# Designing a minibinder for the helix and sheet of a DUF4783 protein

A greasy helix beside a β-sheet poses a double chemical problem: a binder has to cover hydrocarbon while accommodating the sheet's hydroxyls, charges and backbone groups. That was the site here, on a DUF4783 domain-containing protein from Bacteroidota. All structures and binding outcomes below came from computation, not measurement.

Target sequence: MDFMKHWILSICFIIAGFANANAQTETDMVVRALKTANPDLITTYLDDYVDMKLLDKDEVKNMSKNQAAMALKLFYSDNNIKGFEKVSDGGKGNLVYILGKLTTSGKSYSITVQLKQKNGTLYIITMRIS

Starting binder, 87 residues: SALEIARRFIHGALKLLIEAIKQLIAELEAAGKPEDEDFIAKLRVFLGKFEEYYSVLQNSDDDEEIADALYEAKITAHELYSAVANN

The two are predicted to dock like this:
Amino acid sequence: MDFMKHWILSICFIIAGFANANAQTETDMVVRALKTANPDLITTYLDDYVDMKLLDKDEVKNMSKNQAAMALKLFYSDNNIKGFEKVSDGGKGNLVYILGKLTTSGKSYSITVQLKQKNGTLYIITMRIS
Amino acid sequence: SALEIARRFIHGALKLLIEAIKQLIAELEAAGKPEDEDFIAKLRVFLGKFEEYYSVLQNSDDDEEIADALYEAKITAHELYSAVANN
Repeated sequence: MDFMKHWILSICFIIAGFANANAQTETDMVVRALKTANPDLITTYLDDYVDMKLLDKDEVKNMSKNQAAMALKLFYSDNNIKGFEKVSDGGKGNLVYILGKLTTSGKSYSITVQLKQKNGTLYIITMRIS
Repeated sequence: SALEIARRFIHGALKLLIEAIKQLIAELEAAGKPEDEDFIAKLRVFLGKFEEYYSVLQNSDDDEEIADALYEAKITAHELYSAVANN
């Protein structure tokens, strides 16, 4: 059982970390915002409507920007989120993903951020924390 | 091409991952612990997704469909990593 879990973890790390050439200034700006662990800055990148999944709560689809911003601010405060470490990023057409880990006082959560490029600007359309 | 290199690499990695997930499910089911039921259910959802991506990477001649499968496979693998690490 532990062997199979370690094997699966290793393969997942390889797949998720497989590099695509995607040097984008806009993606780097969002990564820097995530690294601040400042939800006031991060929420400036939210699209008008976002899908949000926070831990064991049911996914909420089509949250308004204001609702999503408030939910994210509460999540960061309630869980004492202190940092972000990028695992990888990439994209397809005008879609971008950023994969990483949020650091807390005693544990680490995985975060998936999906973004869409609209008129040269990236907007967060999905955020999943687990 | 870069797309074909990624397709071959991820296709092979998915084959290994699918078999590893199937083996883990079999081990958890053999142990029969009620507390593992939610984890098994999550693993089956992941397995279905990876089998779909694997089929696309094996069978598709559509570059857009291949790129979609590669995009989704990376995100799904990241999420499976978290699920396994937390259980």

The binder's first and third helices made most of the contacts. Each variant was built on the baseline, the best design up to that point, and compared with it. Substitutions always refer to the binder.

## Along the target's N-terminal helix

The first variant was A6H/L14G/K74F. In helix 1, A6 touched the target's F18 and L14 grazed its I15. K74, in helix 3, lay against both and hydrogen-bonded to the target's N20 and F18 backbone. Predicted binding was greatly diminished, and no reliable binding arrangement emerged. Phenylalanine cannot form lysine's hydrogen bonds and glycine tends to destabilize helices, so several causes were plausible.

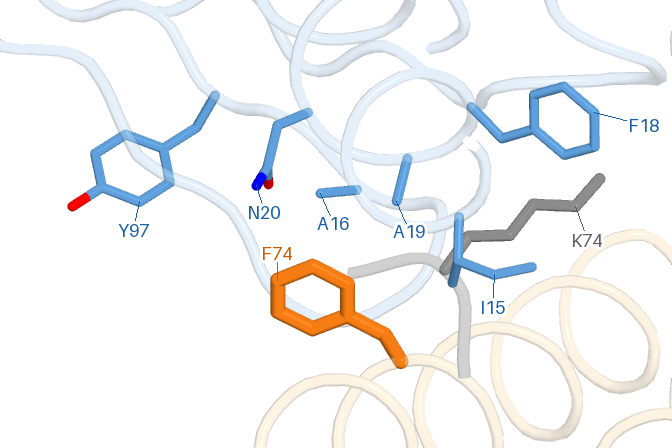
K74F near target I15, F18, N20 and Y97, with the old side chain gray, the new one orange and target residues blue. Here and below, any dashes link polar atoms that lie close in one sampled model; only those that persist from model to model count as bonds in the text.

Next came I21L/E64M/L80I. I21, in helix 1, brushed the target's I8; in helix 3, E64 brushed target K92 and L80 covered target I8 and C12. Modelled binding after these substitutions was weaker. L21 now met I8, but I80 kept only C12 and M64 made no lasting contact. The binder also moved, breaking its D68 salt bridge to K92. The β-branched isoleucine may have fitted poorly, though it was not tested alone.

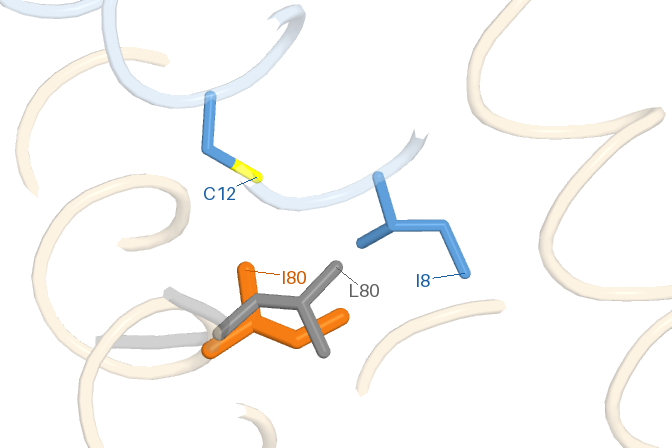
L80I beside target I8 and C12, with the old binder superimposed on the new pose.

I10N/I21A/F39W changed I10, which rested on the target's I15 and F18, along with I21 and the helix 2 residue F39, which skimmed target K5. Binding dropped sharply, per the model, which could not place the binder with confidence. A polar amide facing that oily patch was one plausible cause among the three.

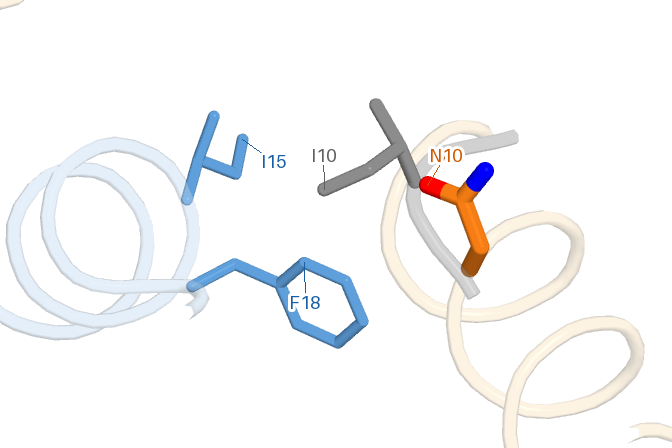
I10N beside target I15 and F18, with the variant superimposed on the earlier pose.

## Where helix 3 meets the sheet

E79K reversed the charge of a helix 3 glutamate that formed a salt bridge with the target's R128. For this variant, predicted binding was lower. K79 found no stable partner, and the binder settled differently, losing the contacts from its D68 and Y71 to target K92 and Y97. Replacing attraction to the arginine with repulsion was the likely reason.

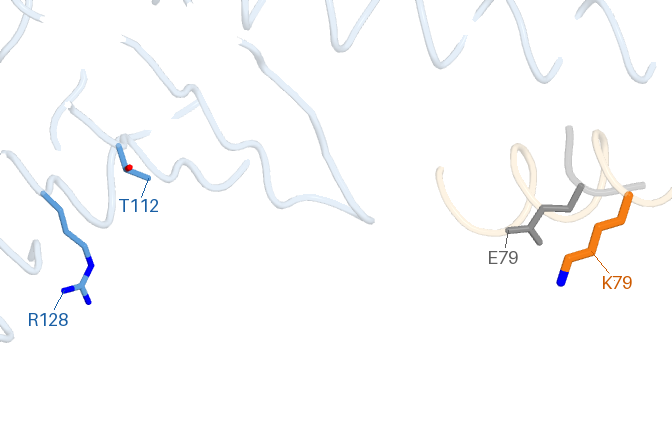
E79K near target T112 and R128.

K74R kept the positive charge on the side chain that met the target's I15, F18 and N20. The variant's computed affinity was roughly maintained. Arginine held on to I15 and reached target Y97 but gave up the hydrogen bonds, apparently an even trade. The baseline kept its lysine.

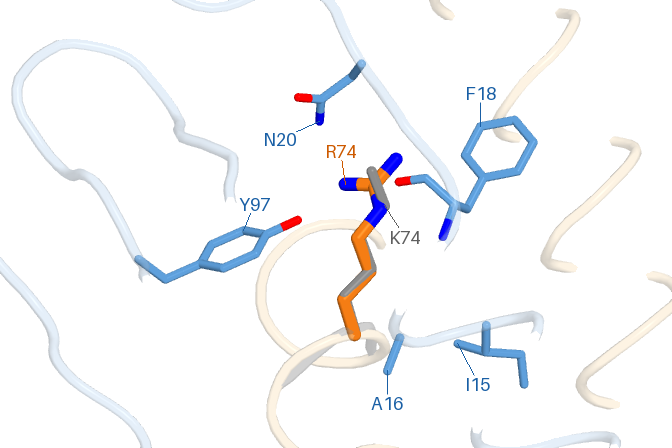
K74R among target I15, A16, F18, N20 and Y97.

I21S/L80Y altered the two residues that brushed the target's I8 and covered its I8 and C12, respectively. Predicted binding was about preserved, and neither substitution was adopted. S21 still grazed I8, while Y80 retained both of leucine's partners. This suggested that position 80 had room for a ring, provided it covered the same surface.

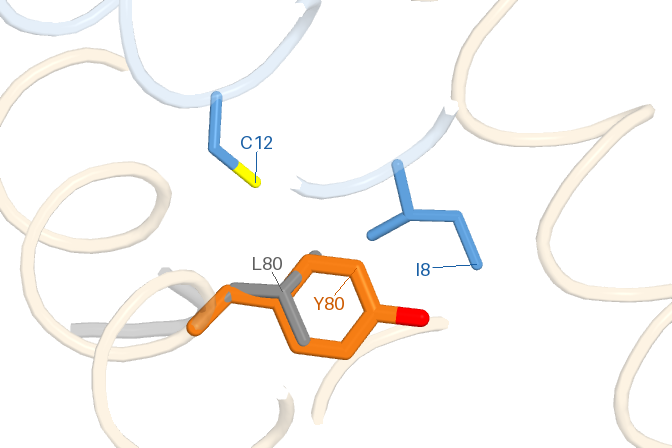
L80Y beside target I8 and C12.

H78W replaced a helix 3 histidine that lay on the target's L99, G100 and S110 and hydrogen-bonded to the backbone of G100 and I111. Binding after H78W was predicted to be much stronger, and this became the baseline. Tryptophan kept the I111 bond and extended to target A16, V87 and K101. A glycine leaves an open patch on a sheet, and the broad indole probably filled the space over G100 while still offering an NH donor.

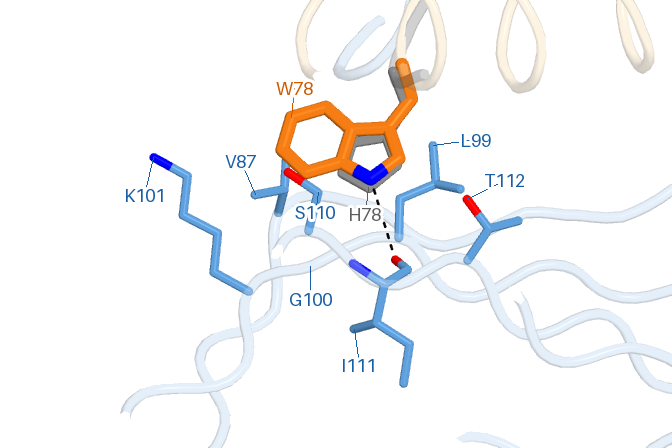
H78W with target V87, L99, G100, K101, S110, I111 and T112.

F39W/I75N paired the marginal contact at target K5 with a change to I75, which sat in helix 3 against the target's Y97 and Q114. Modelled binding fell steeply. Neither new residue held a contact, and the binder shifted, losing the grip of its E64 and A67 on target K92. Asparagine was probably too polar to replace isoleucine against the tyrosine ring, although W39 could also have disturbed the binder's fold.

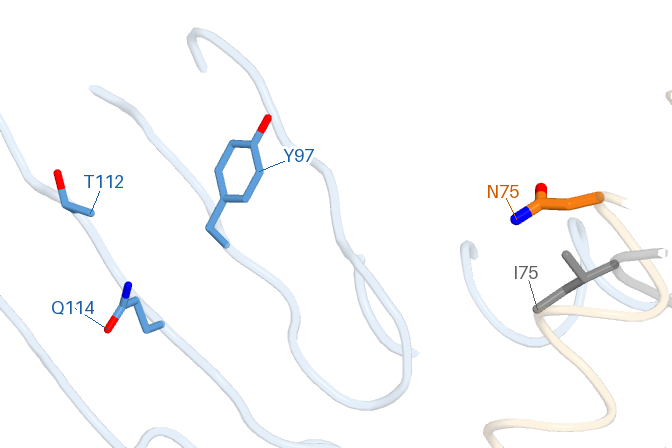
I75N near target Y97, T112 and Q114.

A77I/W78T/A85V changed three helix 3 residues: A77, tucked against the target's C12 and I15; W78, spanning its helix and sheet; and A85, just reaching its L9. For this combination, predicted binding was far lower, with no dependable model of the complex. Threonine could hardly cover the indole's footprint, but isoleucine may also have crowded position 77, and all three replacements were β-branched, which helices disfavor.

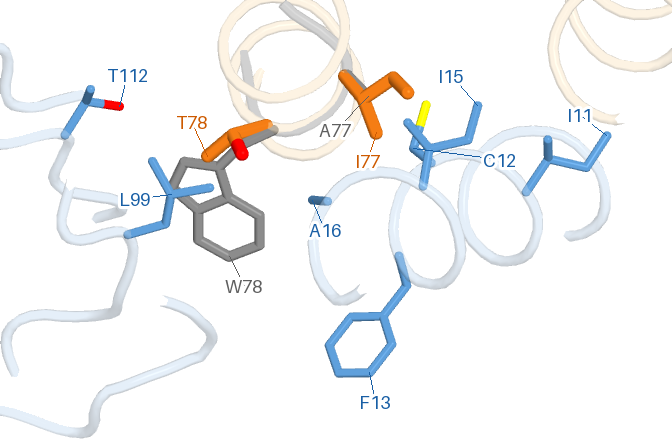
W78T and A77I near target C12, I15, A16 and L99, with the variant superimposed on the earlier pose.

## The polar rim and its neighbors

In D38K/A67E/S82G, the helix 2 residue D38 had no regular target partner. In helix 3, A67 touched target K92 and S82 hydrogen-bonded to target S110. The variant's predicted affinity increased, and all three substitutions were carried forward.

K38 still had no firm contact, E67 stayed against K92, and G82 only skimmed target S110 and S130. Elsewhere, the binder's K42 formed a salt bridge with target D56, I75 reached target T112 and W78 bonded to the G100 backbone, though E64 lost its bridge to K92. Better charge matching near D56 and K92, or a closer approach allowed by glycine, could each have contributed.

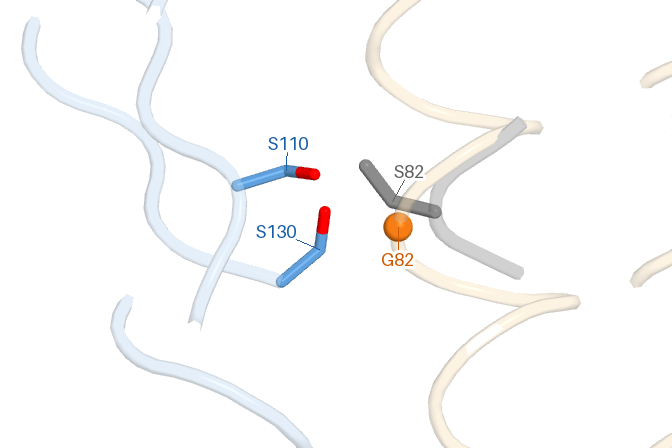
S82G beside target S110 and S130.

K74R/W78F/G82E altered the lysine against the target's I15 and F18, the tryptophan over its G100, and the glycine near its S110. Computed binding was heavily diminished. R74 hydrogen-bonded to target Y97 and E82 formed a salt bridge with target K101, but F78 covered less surface and made no backbone hydrogen bonds. Since K74R alone had been neutral earlier, the smaller ring or the added bulk at 82 seemed likelier causes.

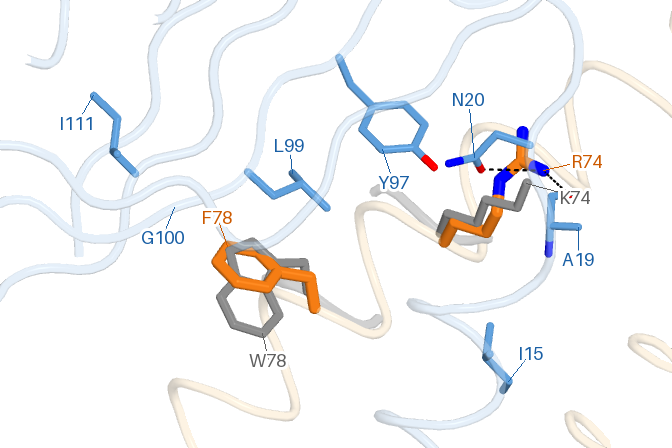
W78F and K74R near target I15, N20, Y97, L99, G100 and I111.

F9I/E79Q changed F9, which met the target's I14 and F18 from helix 1, and E79, the partner of target R128. Binding after this pair was weaker in the prediction. I9 retained only F18, and Q79 merely brushed R128. Glutamine has glutamate's shape without its charge, so the result fitted a role for the salt bridge, though the lost I14 contact may also have counted.

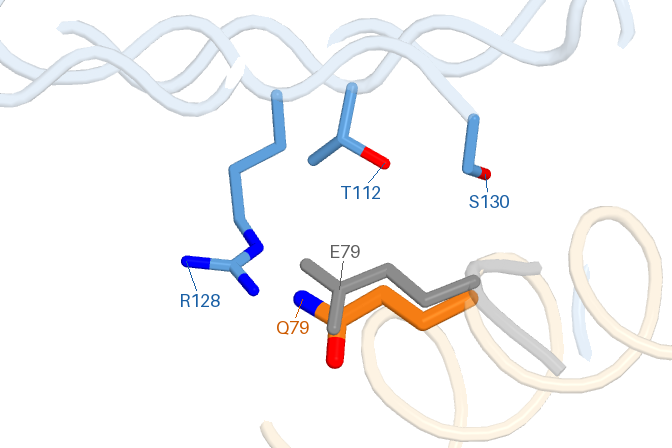
E79Q near target T112, R128 and S130.

## The aromatic patches at F18 and Y97

A13G/Y71Q/E79F changed A13, which touched the target's I15 from helix 1, along with E79 and Y71. That helix 3 tyrosine lay across target G91, K92, L95 and Y97 and hydrogen-bonded to Q114. Binding dropped a long way, per the model. G13 scarcely reached the target, Q71 kept only Y97, and F79 met target S130 instead of R128. Lost hydrophobic contact and the missing salt bridge probably combined.

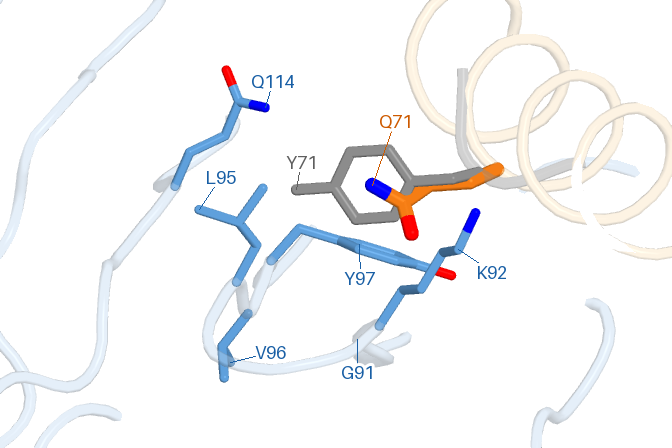
Y71Q near target G91, K92, L95, Y97 and Q114.

K42I/K74R/A77F replaced the lysine paired with target D56, the lysine on target I15 and F18, and the alanine against target C12 and I15. For this variant, predicted binding was much lower. I42 lost contact, R74 lay against F18 and Y97, and F77 kept alanine's partners. However, the binder's A6 and I10 came away from F18, hinting that the large ring had wedged the helices apart. The broken salt bridge was another candidate.

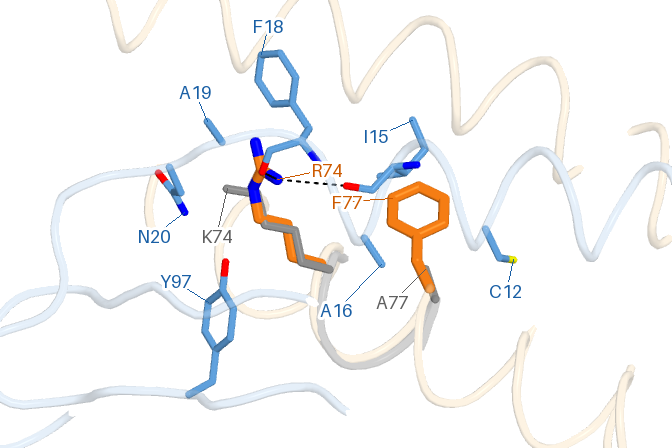
K74R and A77F near target C12, I15, F18 and Y97.

## The flanks at I8 and L95

L16E/F39Y/L80K changed L16, which grazed the target's I11 from helix 1, F39 near its K5, and L80 on its I8 and C12. The variant's modelled affinity decreased sharply. E16 remained peripheral and Y39 met K5, but K80 lost I8, as isoleucine had. Placing charges beside a greasy helix was probably costly, though no single substitution could be blamed.

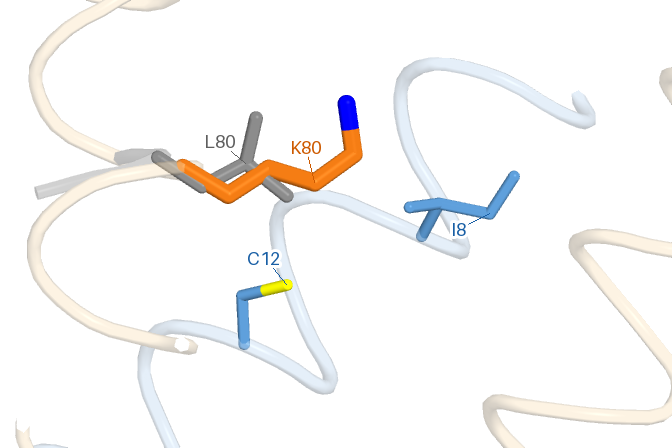
L80K beside target I8 and C12.

Y71M/A83V replaced the tyrosine spanning the target's G91, K92, L95 and Y97, plus a helix 3 alanine just reaching its S130. Predicted binding was enhanced, and both substitutions were kept. M71 held L95 and Y97 without the hydrogen bond to target Q114, while V83 stayed peripheral. The binder's E64 regained its salt bridge to K92, and W78 reached target T112. Unlike glutamine, methionine preserved a nonpolar contact with L95, and its flexibility may have helped helix 3 settle, but valine's share was unknown.

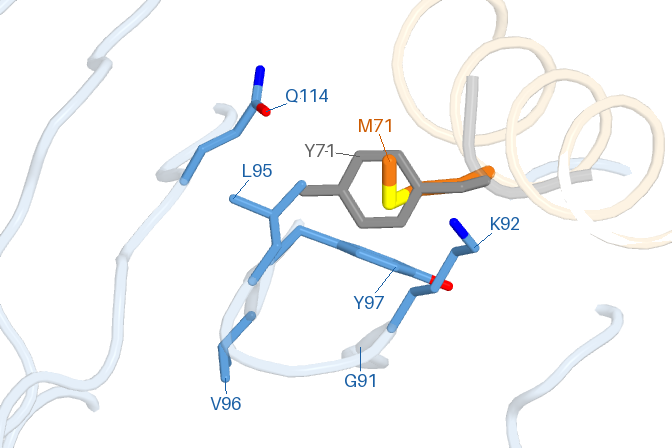
Y71M near target G91, K92, L95, Y97 and Q114.

## What this target wants

The best design overall carried D38K/A67E/Y71M/H78W/S82G/A83V. It was predicted to bind far better than the start, with a confidently modelled interface.

Final sequence: SALEIARRFIHGALKLLIEAIKQLIAELEAAGKPEDEKFIAKLRVFLGKFEEYYSVLQNSDDDEEIEDALMEAKITAWELYGVVANN

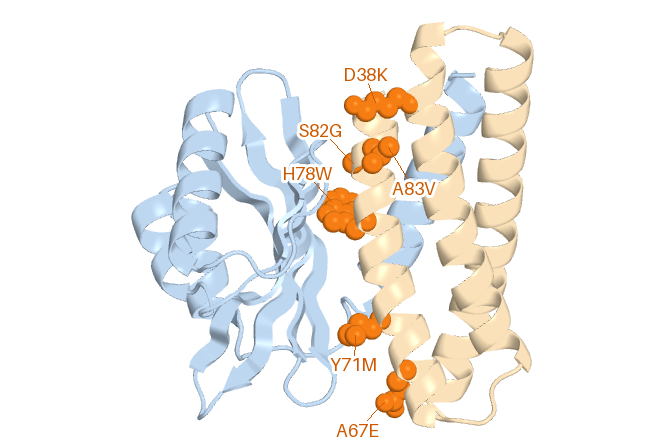
The final complex, with the target pale blue, the binder pale orange and side chains that differ from the start as orange spheres.

The predictions favored tryptophan at binder position 78 most clearly: a broad ring over the target's L99 and G100, able to hydrogen-bond to the sheet's backbone. Nearby, they favored nonpolar side chains against target Y97, namely methionine at 71 and isoleucine at 75. Position 74 accepted lysine or arginine.

The target's helix was best served by a hydrophobic face, including the binder's F9, I10, L17, L24 and Y81, with leucine or tyrosine at 80 and a small alanine at 77. Around the rim, the favored design matched charges: E79 with target R128, E64 and D68 with target K92, and K38 and K42 with target D56.

The predictions argued against removing the negative charge at 79 and, less firmly because those changes came in groups, against shrinking 78, enlarging 77, or putting amides or charges at 10, 71, 75 and 80.